Side-chain chemistry at a modelled interface with a PrpR N-terminal domain

The target, a PrpR N-terminal domain-containing protein from Pseudomonas, posed a problem of mixed chemistry. Its surface set aliphatic and aromatic side chains, which favor burial, beside arginines and aspartates, which are costly to remove from water without a polar partner. Nothing was measured in the laboratory; all structures and outcomes were computed.

The target sequence was: MRPPLSQVVVLVSHLQRPRQRSRLASLVAGLAAGYPDVHIEVLDTSVSEALQTARDLEQRGKADVFVCAGATAAYLRRHLARPVLTMRVGGGDLLRALEQAREHSSHVALLSYNRIDRDLQAMRTLFTVQVHQVAYTILEEARQAVLEVARLGCRSIIGSSTVVELAEQAGLSGIAEAITRIPGSSGWFEA

The starting binder, an 89-residue miniprotein, was: EEEEEEEEEEEEELREELEQLKESFEREMEELAEELKGADAEEAEEVRERMRSKFNLYYLAFRIFFADVEDVLEGFDRDLRSIYREYSQ

Predicted starting complex, target first:
């Protein structure tokens, strides 16, 4: 009898088009193809229901490790027994999100988990769009940041899937940072 | 000065997160190693398959998590492999 597959559950909160969810799912499926004993599931869950979804999966033995956006990951980590990893995106993924956002607005907000992006700040003279950066560490701070940038006139908000959900709940356009590649792959499975 | 302090705090948070992950992996490997002690040859091969599956699980979860941090990837890769070798043989 073979042991059950090990399960990674990626929790994303995107209420928009399935294309972004499909891109992430395709990326992780391609990565997992080299590791047939590991299953990676990408689940779309709301910010408000993420904990219950994760607890249900834990209780049923269907999740060994969770991966999700920063403030949600910090919250879940305090309430779950299984490890919860914070998803991080590269600078190229951020620049693609910025390019998308400036097609719709000259005044864009970037909400970043933990701290602002200093490289982006240093390069701000290269942009033709005004970017407001706000950092947050917990979900309530993210909600307040969305309200603040809306009051400043920002109509487009870039951030994690959690930020996108919060922006859309506030009636704003959210643009998700999306992972497009995973560097440093090696065939440890062959060792 | 403020940038340097913020970078140190972020690195510390990252280290804590990675230590939690390594501790969880080591705990699971230790449990599987105890199963090896009582296993016959067929059972031992099944346990080793589960050890490899757990290594792959933690490795892939880490890679999704740290897509752009090459130095951290290399260090964690080495630590994870070291833990695996210690318990699997």
């Amino acid at each position: 009898m073979r042991p059950p597959l090990s399960q990674v559950v990626v929790l994303v909160s995107h209420l928009q088009r399935p294309r972004q969810r499909s891109r992430l799912a395709s990326l992780v499926a391609g990565l997992a193809a080299g590791y047939p004993d590991v299953h990676i599931e990408v689940l779309d869950t709301s910010v408000s229901e993420a904990l219950q979804t994760a607890r249900d999966l834990e209780q049923r033995g269907k999740a060994d490790v969770f991966v999700c956006a920063g403030a949600t990951a910090a919250y879940l980590r305090r309430h779950l027994a299984r490890p919860v990893l914070t998803m991080r995106v590269g600078g190229g993924d951020l620049l693609r999100a910025l390019e998308q956002a400036r097609e719709h607005s000259s005044h864009v907000a970037l909400l970043s988990y933990n701290r602002i992006d200093r490289d982006l700040q240093a390069m701000r003279t290269l942009f033709t769009v005004q970017v407001h950066q706000v950092a947050y560490t917990i979900l309530e701070e993210a909600r307040q940041a969305v309200l603040e940038v809306a009051r400043l006139g920002c109509r487009s908000i870039i951030g994690s899937s959690t930020v996108v959900e919060l922006a859309e709940q506030a009636g704003l356009s959210g643009i998700a940072e999306a992972i497009t590649r995973i560097p440093g792959s090696s065939g440890w499975f062959e060792a | 000065e403020e940038e340097e302090e913020e970078e140190e705090e972020e690195e510390e948070e990252l280290r804590e997160e990675l230590e939690q992950l390594k501790e969880s992996f080591e705990r699971e490997m230790e449990e599987l190693a105890e199963e090896l002690k009582g296993a016959d040859a067929e059972e031992a091969e099944e346990v080793r398959e589960r050890m490899r599956s757990k290594f792959n699980l933690y490795y892939l979860a880490f890679r999704i998590f740290f897509a752009d941090v090459e130095d951290v990837l290399e260090g964690f890769d080495r630590d994870l492999r070291s833990i695996y070798r210690e318990y699997s043989q």

This binder could not be placed on the target with confidence. A script chose its mutations, and each design was compared with the best one so far, called the reference.

The form with tryptophan in place of Glu3 and glutamine in place of Glu6 was predicted to grip the target more tightly, and became the reference. A defined complex emerged. On the binder's first helix, Trp3 lay against target Ile116, Arg118 and Gln121, while Gln6 met target Arg115 and hydrogen-bonded to the backbone of Ile116. Either the broad ring or the neutral amide could have helped anchor the helix.

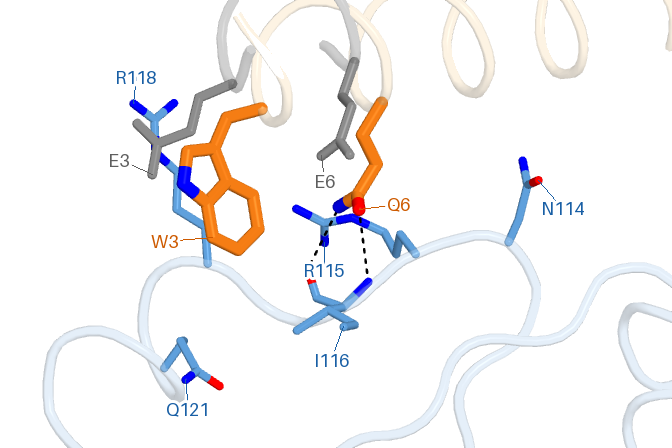
Trp3 and Gln6 near target Arg115, Ile116 and Arg118, with old side chains gray, new ones orange and target residues blue. These views use one predicted model apiece and draw its polar contacts as dashes; only those that persist from model to model count as bonds in the text.

When methionine replaced Glu10, aspartate Glu17, tyrosine Leu21 and valine Arg85, predicted binding was greatly weakened, and no reliable complex remained. Glu10 had paired with target Arg115, Glu17 had bridged target Arg77 and Arg88, and Leu21 had rested on target Val65, Pro83 and Leu85; binder Arg85 had lacked a steady partner. A shorter acid or a bulkier ring may have fitted poorly, but the effects could not be separated.

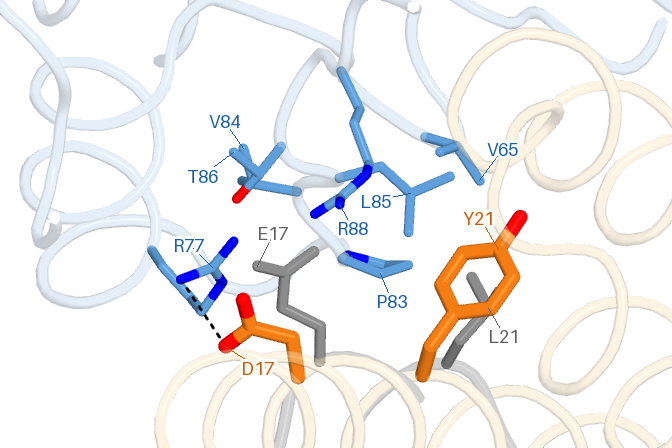
Asp17 and Tyr21 with target Val65, Arg77, Pro83, Leu85 and Arg88.

With methionine in place of Glu10 and alanine in place of Leu14, the design came out ahead in the prediction and was carried forward. Met10 still lay against target Arg115, without the salt bridge, and Ala14 only grazed target Arg88, as leucine had. These contacts did not explain the gain, although Met10 was evidently tolerable.

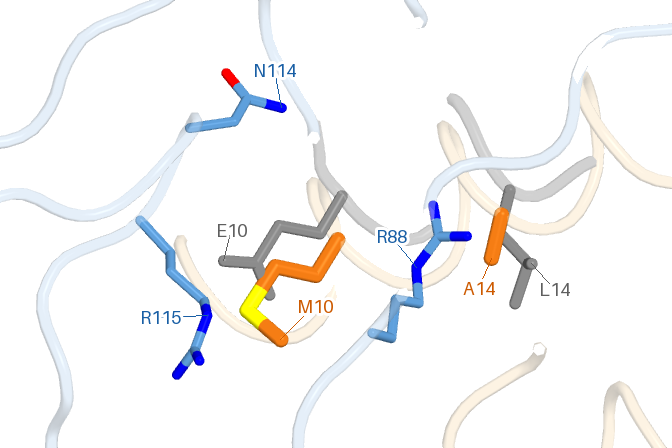
Met10 and Ala14 with target Arg88, Asn114 and Arg115.

The form with valine in place of Trp3 and glutamate in place of Tyr59 was expected to hold far less tightly, and lost its defined placement. Trp3 had covered target Asp117, Arg118 and Gln121, whereas Tyr59, on the second helix, had only brushed target Tyr35. Either lost aromatic surface or the new charge might have been responsible.

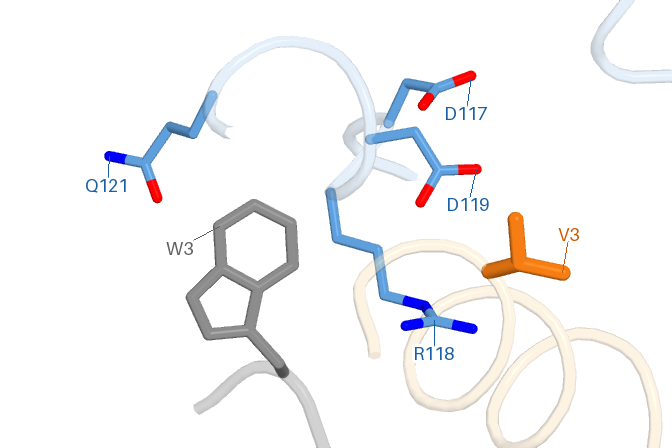
Val3, laid onto the earlier pose, near target Asp117, Arg118 and Gln121.

Introducing glycine for Ala14, serine for Leu21 and leucine for both Asn56 and Arg63 sharply weakened predicted binding and left the pose uncertain. Asn56 had leaned on target Tyr35, while Ala14 and Arg63 had been marginal contacts. Serine would have covered little of the nonpolar target patch beneath Leu21, and glycine may have loosened the helix.

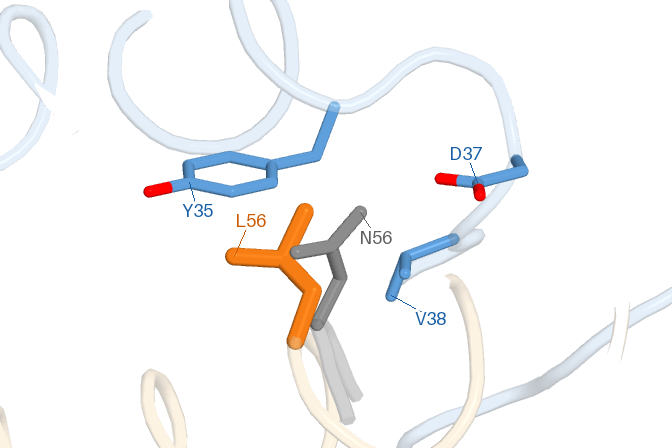
Leu56, laid onto the earlier pose, near target Tyr35, Asp37 and Val38.

With leucine in place of Gln20 and glutamate in place of Arg63, the design fell behind the reference in the prediction. Leu20 kept glutamine's contact with target Arg77, and Glu63, like the arginine, only skimmed the target loop around Pro183. The charge reversal was a possible cause, but the contacts offered no clear explanation.

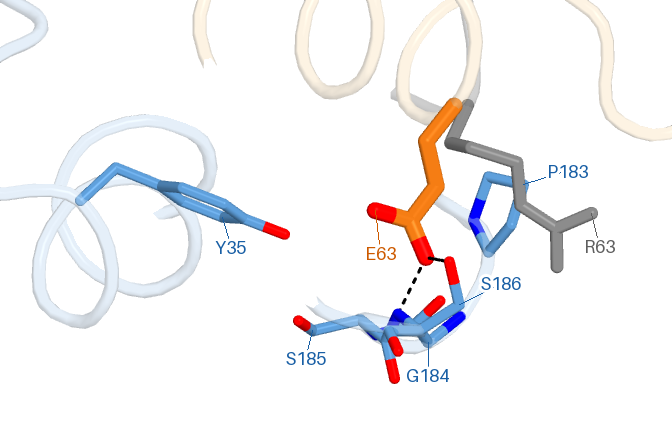
Glu63 near target Tyr35, Pro183, Ser185 and Ser186.

The form carrying methionine in place of Glu1, glutamate in place of Met10, leucine in place of Gln20 and isoleucine in place of Asn56 was predicted to bind more tightly, and all these mutations were retained. Met1 found no steady partner, and positions 10 and 20 kept theirs. Ile56, however, reached beyond target Tyr35 to Val38 and Phe189, and binder Tyr59 also gained Phe189. Better burial of this hydrophobic cluster was a plausible, though not isolated, cause.

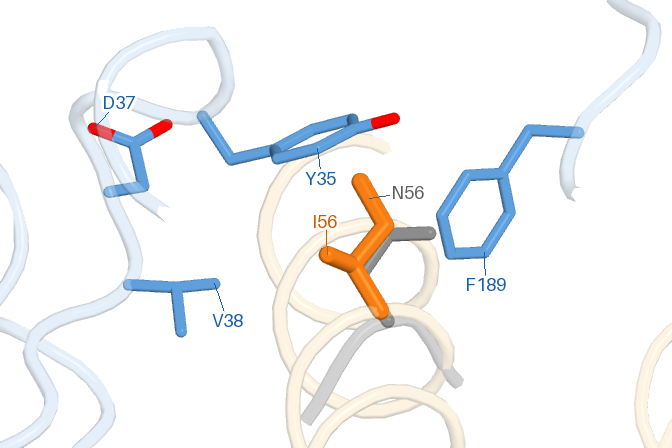
Ile56 among target Tyr35, Val38 and Phe189.

When tyrosine replaced Gln6 and tryptophan replaced Arg63, modelled binding became much weaker. Tyr6 lay against target Asn114, Arg115 and Ala135 but lacked glutamine's hydrogen bond to the Ile116 backbone. Trp63 met target Trp188, as arginine had, while binder Phe55 lost target Phe189. The larger rings may have disturbed the seating of the helices.

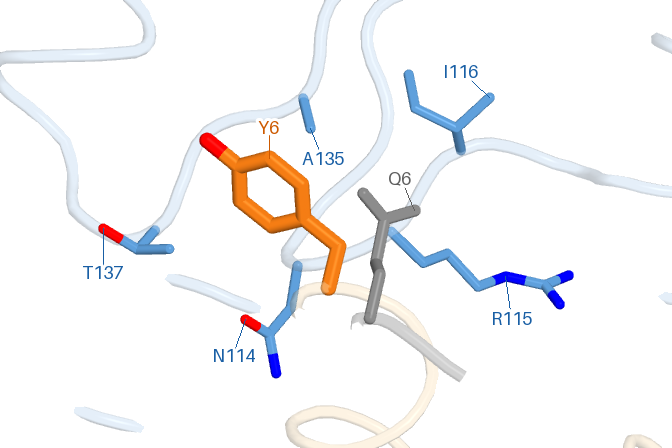
Tyr6 near target Asn114, Arg115, Ile116 and Ala135, with the old binder laid onto the new pose.

With isoleucine in place of Leu21 and glutamine in place of Arg50, the design was computed to fall far behind, with no dependable pose. Leu21 had fitted against target Val65, Pro83 and Leu85, and Arg50 against target Pro3. Isoleucine is as hydrophobic as leucine but branches nearer the backbone, so shape may have mattered, although the glutamine could equally have contributed.

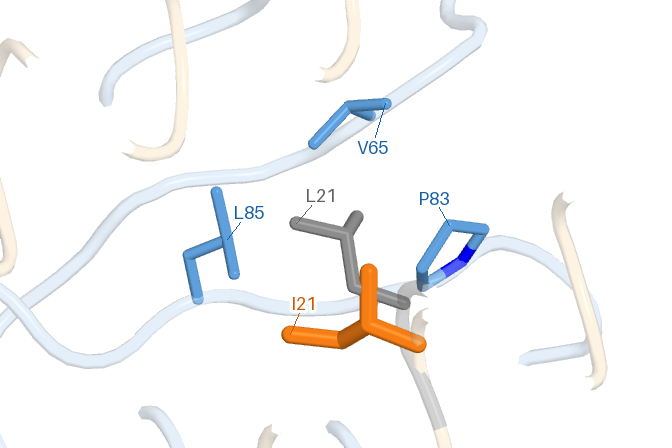
Ile21 with target Val65, Pro83 and Leu85.

The form with aspartate in place of Glu13 and alanine in place of Ile56 was predicted to grip far less tightly, and could not be placed reliably. Glu13 had hydrogen-bonded to target Tyr113 and Asn114, and Ile56 had sat among target Tyr35, Val38 and Phe189. Both replacements were shorter and probably fell short of those partners.

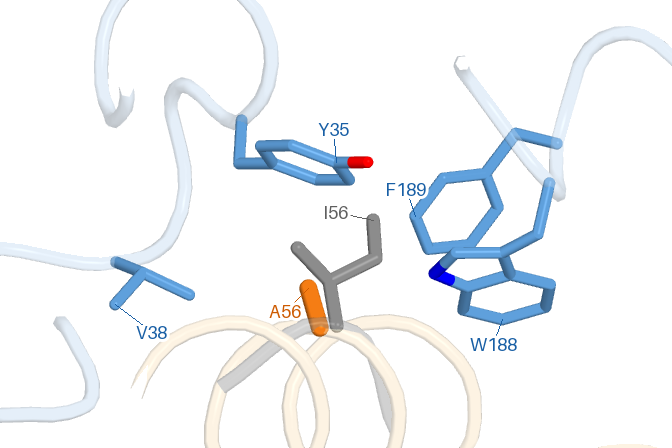
Ala56 with target Tyr35, Val38 and Phe189.

When glutamate was introduced in place of Trp3 and leucine in place of Gln6, predicted binding dropped steeply. Glu3 only grazed target Arg118 and Ala122, giving up the ring's broad contact. Leu6 moved from target Arg115 to Arg118, and its hydrocarbon side chain could not replace the hydrogen bond to the Ile116 backbone.

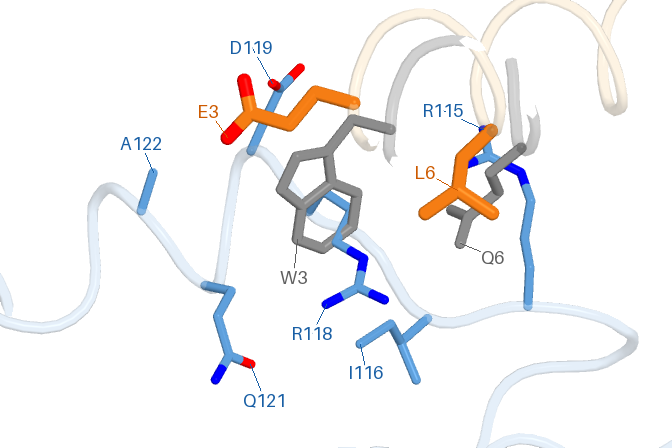
Glu3 and Leu6 near target Arg115, Ile116, Arg118 and Ala122.

With glutamate in place of Trp3 and aspartate in place of Gln6, the design also trailed the reference in the prediction. Glu3 had no steady contact. Asp6 lost the backbone hydrogen bond but stayed against target Arg115 and formed a salt bridge with Arg118. This design differed from the preceding one only at position 6 and suffered less, suggesting that an acid suited these arginines better than leucine did.

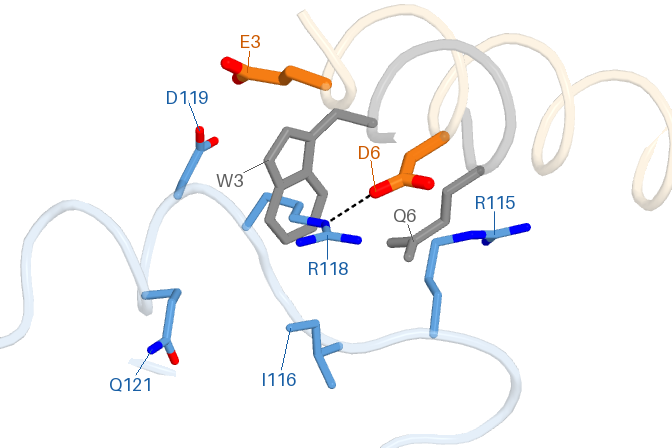
Glu3 and Asp6 near target Arg115, Ile116 and Arg118.

The form with glutamate in place of Trp3 and glycine in place of Leu57 was expected to hold more tightly, and became the reference. Glu3 rested on target Arg118 alone. Leu57 had pressed against target Ser6, Gln7, Val8, Val38, Asp64 and Val65, a surface that glycine scarcely touched. Meanwhile, binder Arg50 and Ser53 gained target Leu5, and the Ser53 backbone bonded to target Ser6. Removing the side chain may have let the second helix settle against the target's strands. Trp3 was dispensable, at least alongside Gly57.

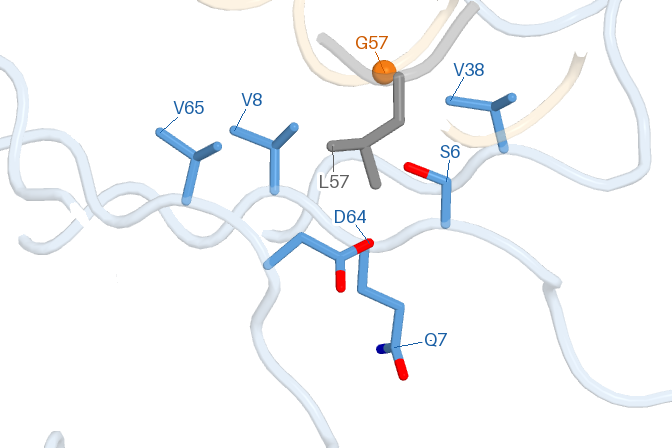
Gly57 facing target Ser6, Val8, Val38 and Val65.

When threonine replaced Glu17 and histidine replaced Glu49, computed binding was severely weakened. Thr17 only packed against target Leu85, forfeiting the salt bridges to Arg77 and Arg88 and the hydrogen bonds to Thr86. His49 exchanged a salt bridge with target Arg2 for contact with Leu5 and a hydrogen bond to Asp37. The dismantled network at position 17 seemed the likelier cause.

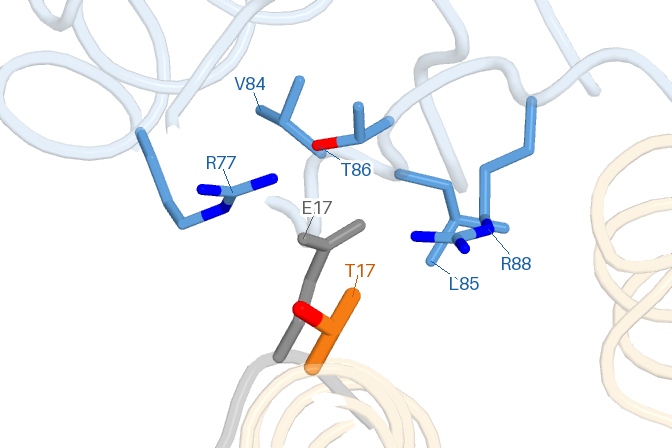
Thr17 with target Arg77, Leu85, Thr86 and Arg88.

With tyrosine in place of Glu13, aspartate in place of Glu17, leucine in place of Lys54 and valine in place of Ile64, the design came out far behind in the prediction. The binder adopted a different pose. Asp17 kept only its salt bridge to target Arg88, and Tyr13 left target Asn114 for Gly91, Asp119 and Met123. Leu54 lost the salt bridge to target Asp64, and Val64 left target Leu31 and Ile182. Any of these losses might have released the earlier arrangement.

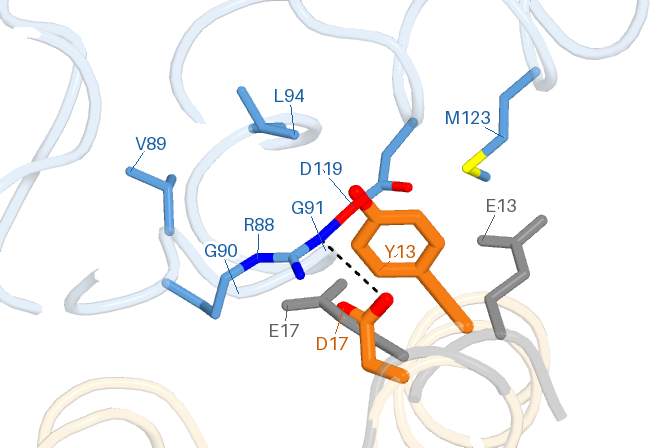
Tyr13 and Asp17 near target Arg88, Gly91, Asp119 and Met123, with the old binder laid onto the new pose.

The form with histidine in place of Arg50 and valine in place of Ala61 was predicted to grip more tightly, and was carried forward. His50 kept the contact with target Leu5 and added a hydrogen bond to its backbone. Val61 met the same target Val8 and Val65 as alanine, presumably filling the space more completely. Binder Gln6 also regained the Ile116 backbone bond, which had lapsed when Glu3 and Gly57 arrived.

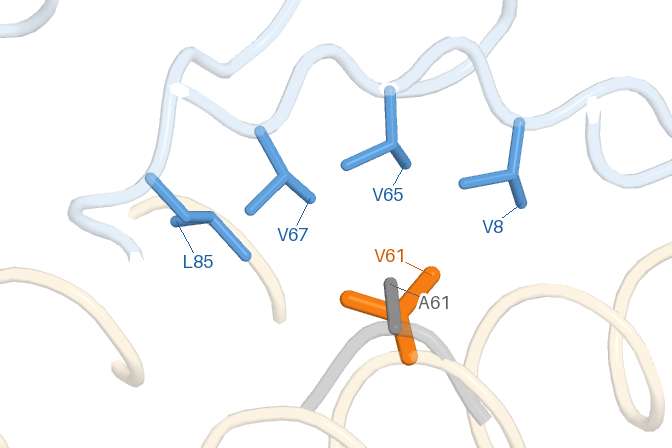
Val61 with target Val8, Val65, Val67 and Leu85.

When serine replaced Glu3 and phenylalanine replaced Arg81, predicted binding was greatly reduced. Ser3 turned a like-charge encounter with target Asp119 into a hydrogen bond, an apparently favorable exchange. On the third helix, however, Phe81 lost arginine's hydrogen bond to the backbone of target Trp188, and binder His50 lost its bond to target Leu5. These losses may have outweighed the relief.

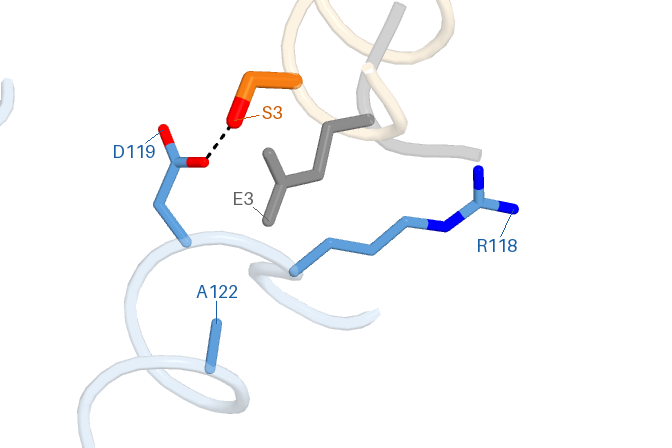
Ser3 near target Arg118, Asp119 and Ala122.

With methionine in place of Glu9, lysine in place of Glu10, valine in place of Ile56 and alanine in place of Arg63, the design was computed to lag far behind. Met9 and Lys10 gave up their salt bridges to target Arg115, and the lysine brought a like charge near it. Val56 no longer reached target Phe189, and Ala63 touched that residue instead of Trp188. Both charge pairing and hydrophobic packing probably suffered.

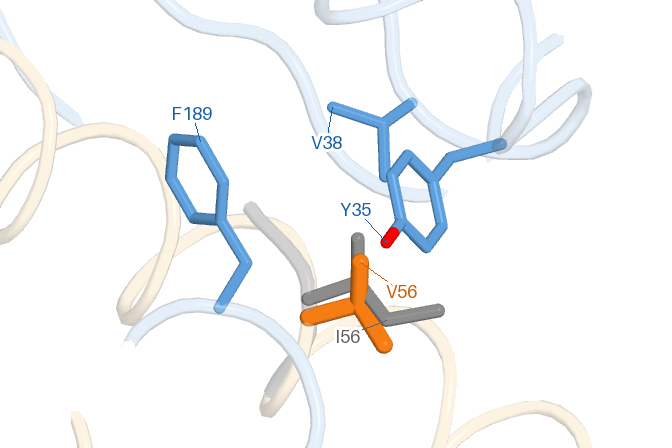
Val56 with target Tyr35, Val38 and Phe189.

The best design overall was therefore the one that introduced His50 and Val61. It also carried Met1, Gln6, Ala14, Leu20, Ile56 and Gly57, and was predicted to bind far better than the start, with a confidently modelled interface.

Its sequence was: MEEEEQEEEEEEEAREELELLKESFEREMEELAEELKGADAEEAEEVREHMRSKFIGYYLVFRIFFADVEDVLEGFDRDLRSIYREYSQ

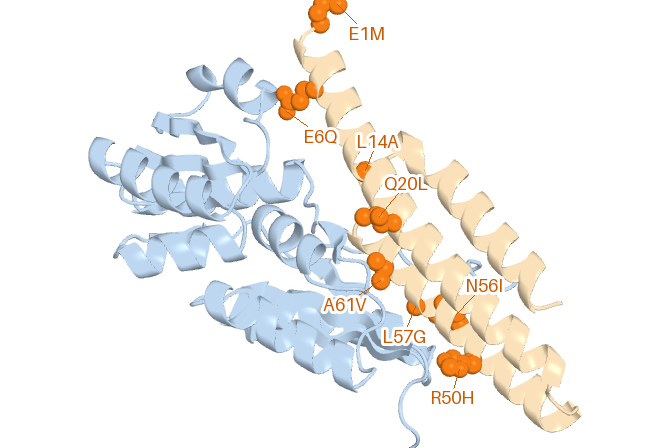
The final complex, with the target pale blue, the binder pale orange and side chains that differ from the start as orange spheres.

On the first helix, the predictions favored polar partners for the target's arginines. Binder Glu17 spanned target Arg77, Thr86 and Arg88; binder Glu9, Glu10 and Glu13 surrounded target Arg115, although position 10 also tolerated methionine; and binder Gln6 offered an amide to the target's Ile116 backbone. Further along, binder Leu21 covered target Val65 and Leu85.

On the second helix, they favored closely fitted hydrophobic side chains: Ile56 against target Tyr35, Val38 and Phe189, and Val61 against target Val8 and Val65, with glycine leaving room at position 57. Binder Leu60, Ile64 and Phe65 extended this nonpolar face. At its margins, binder His50 and Arg81 bonded to the target backbone, and binder Lys54 paired with target Asp64.

Since mutations always came in groups, the cautions remained inferences. The predictions argued against shortening or neutralizing the binder's Glu17, replacing its Gln6 or Leu21, shrinking its Ile56, removing its Arg81, or setting a positive charge beside target Arg115.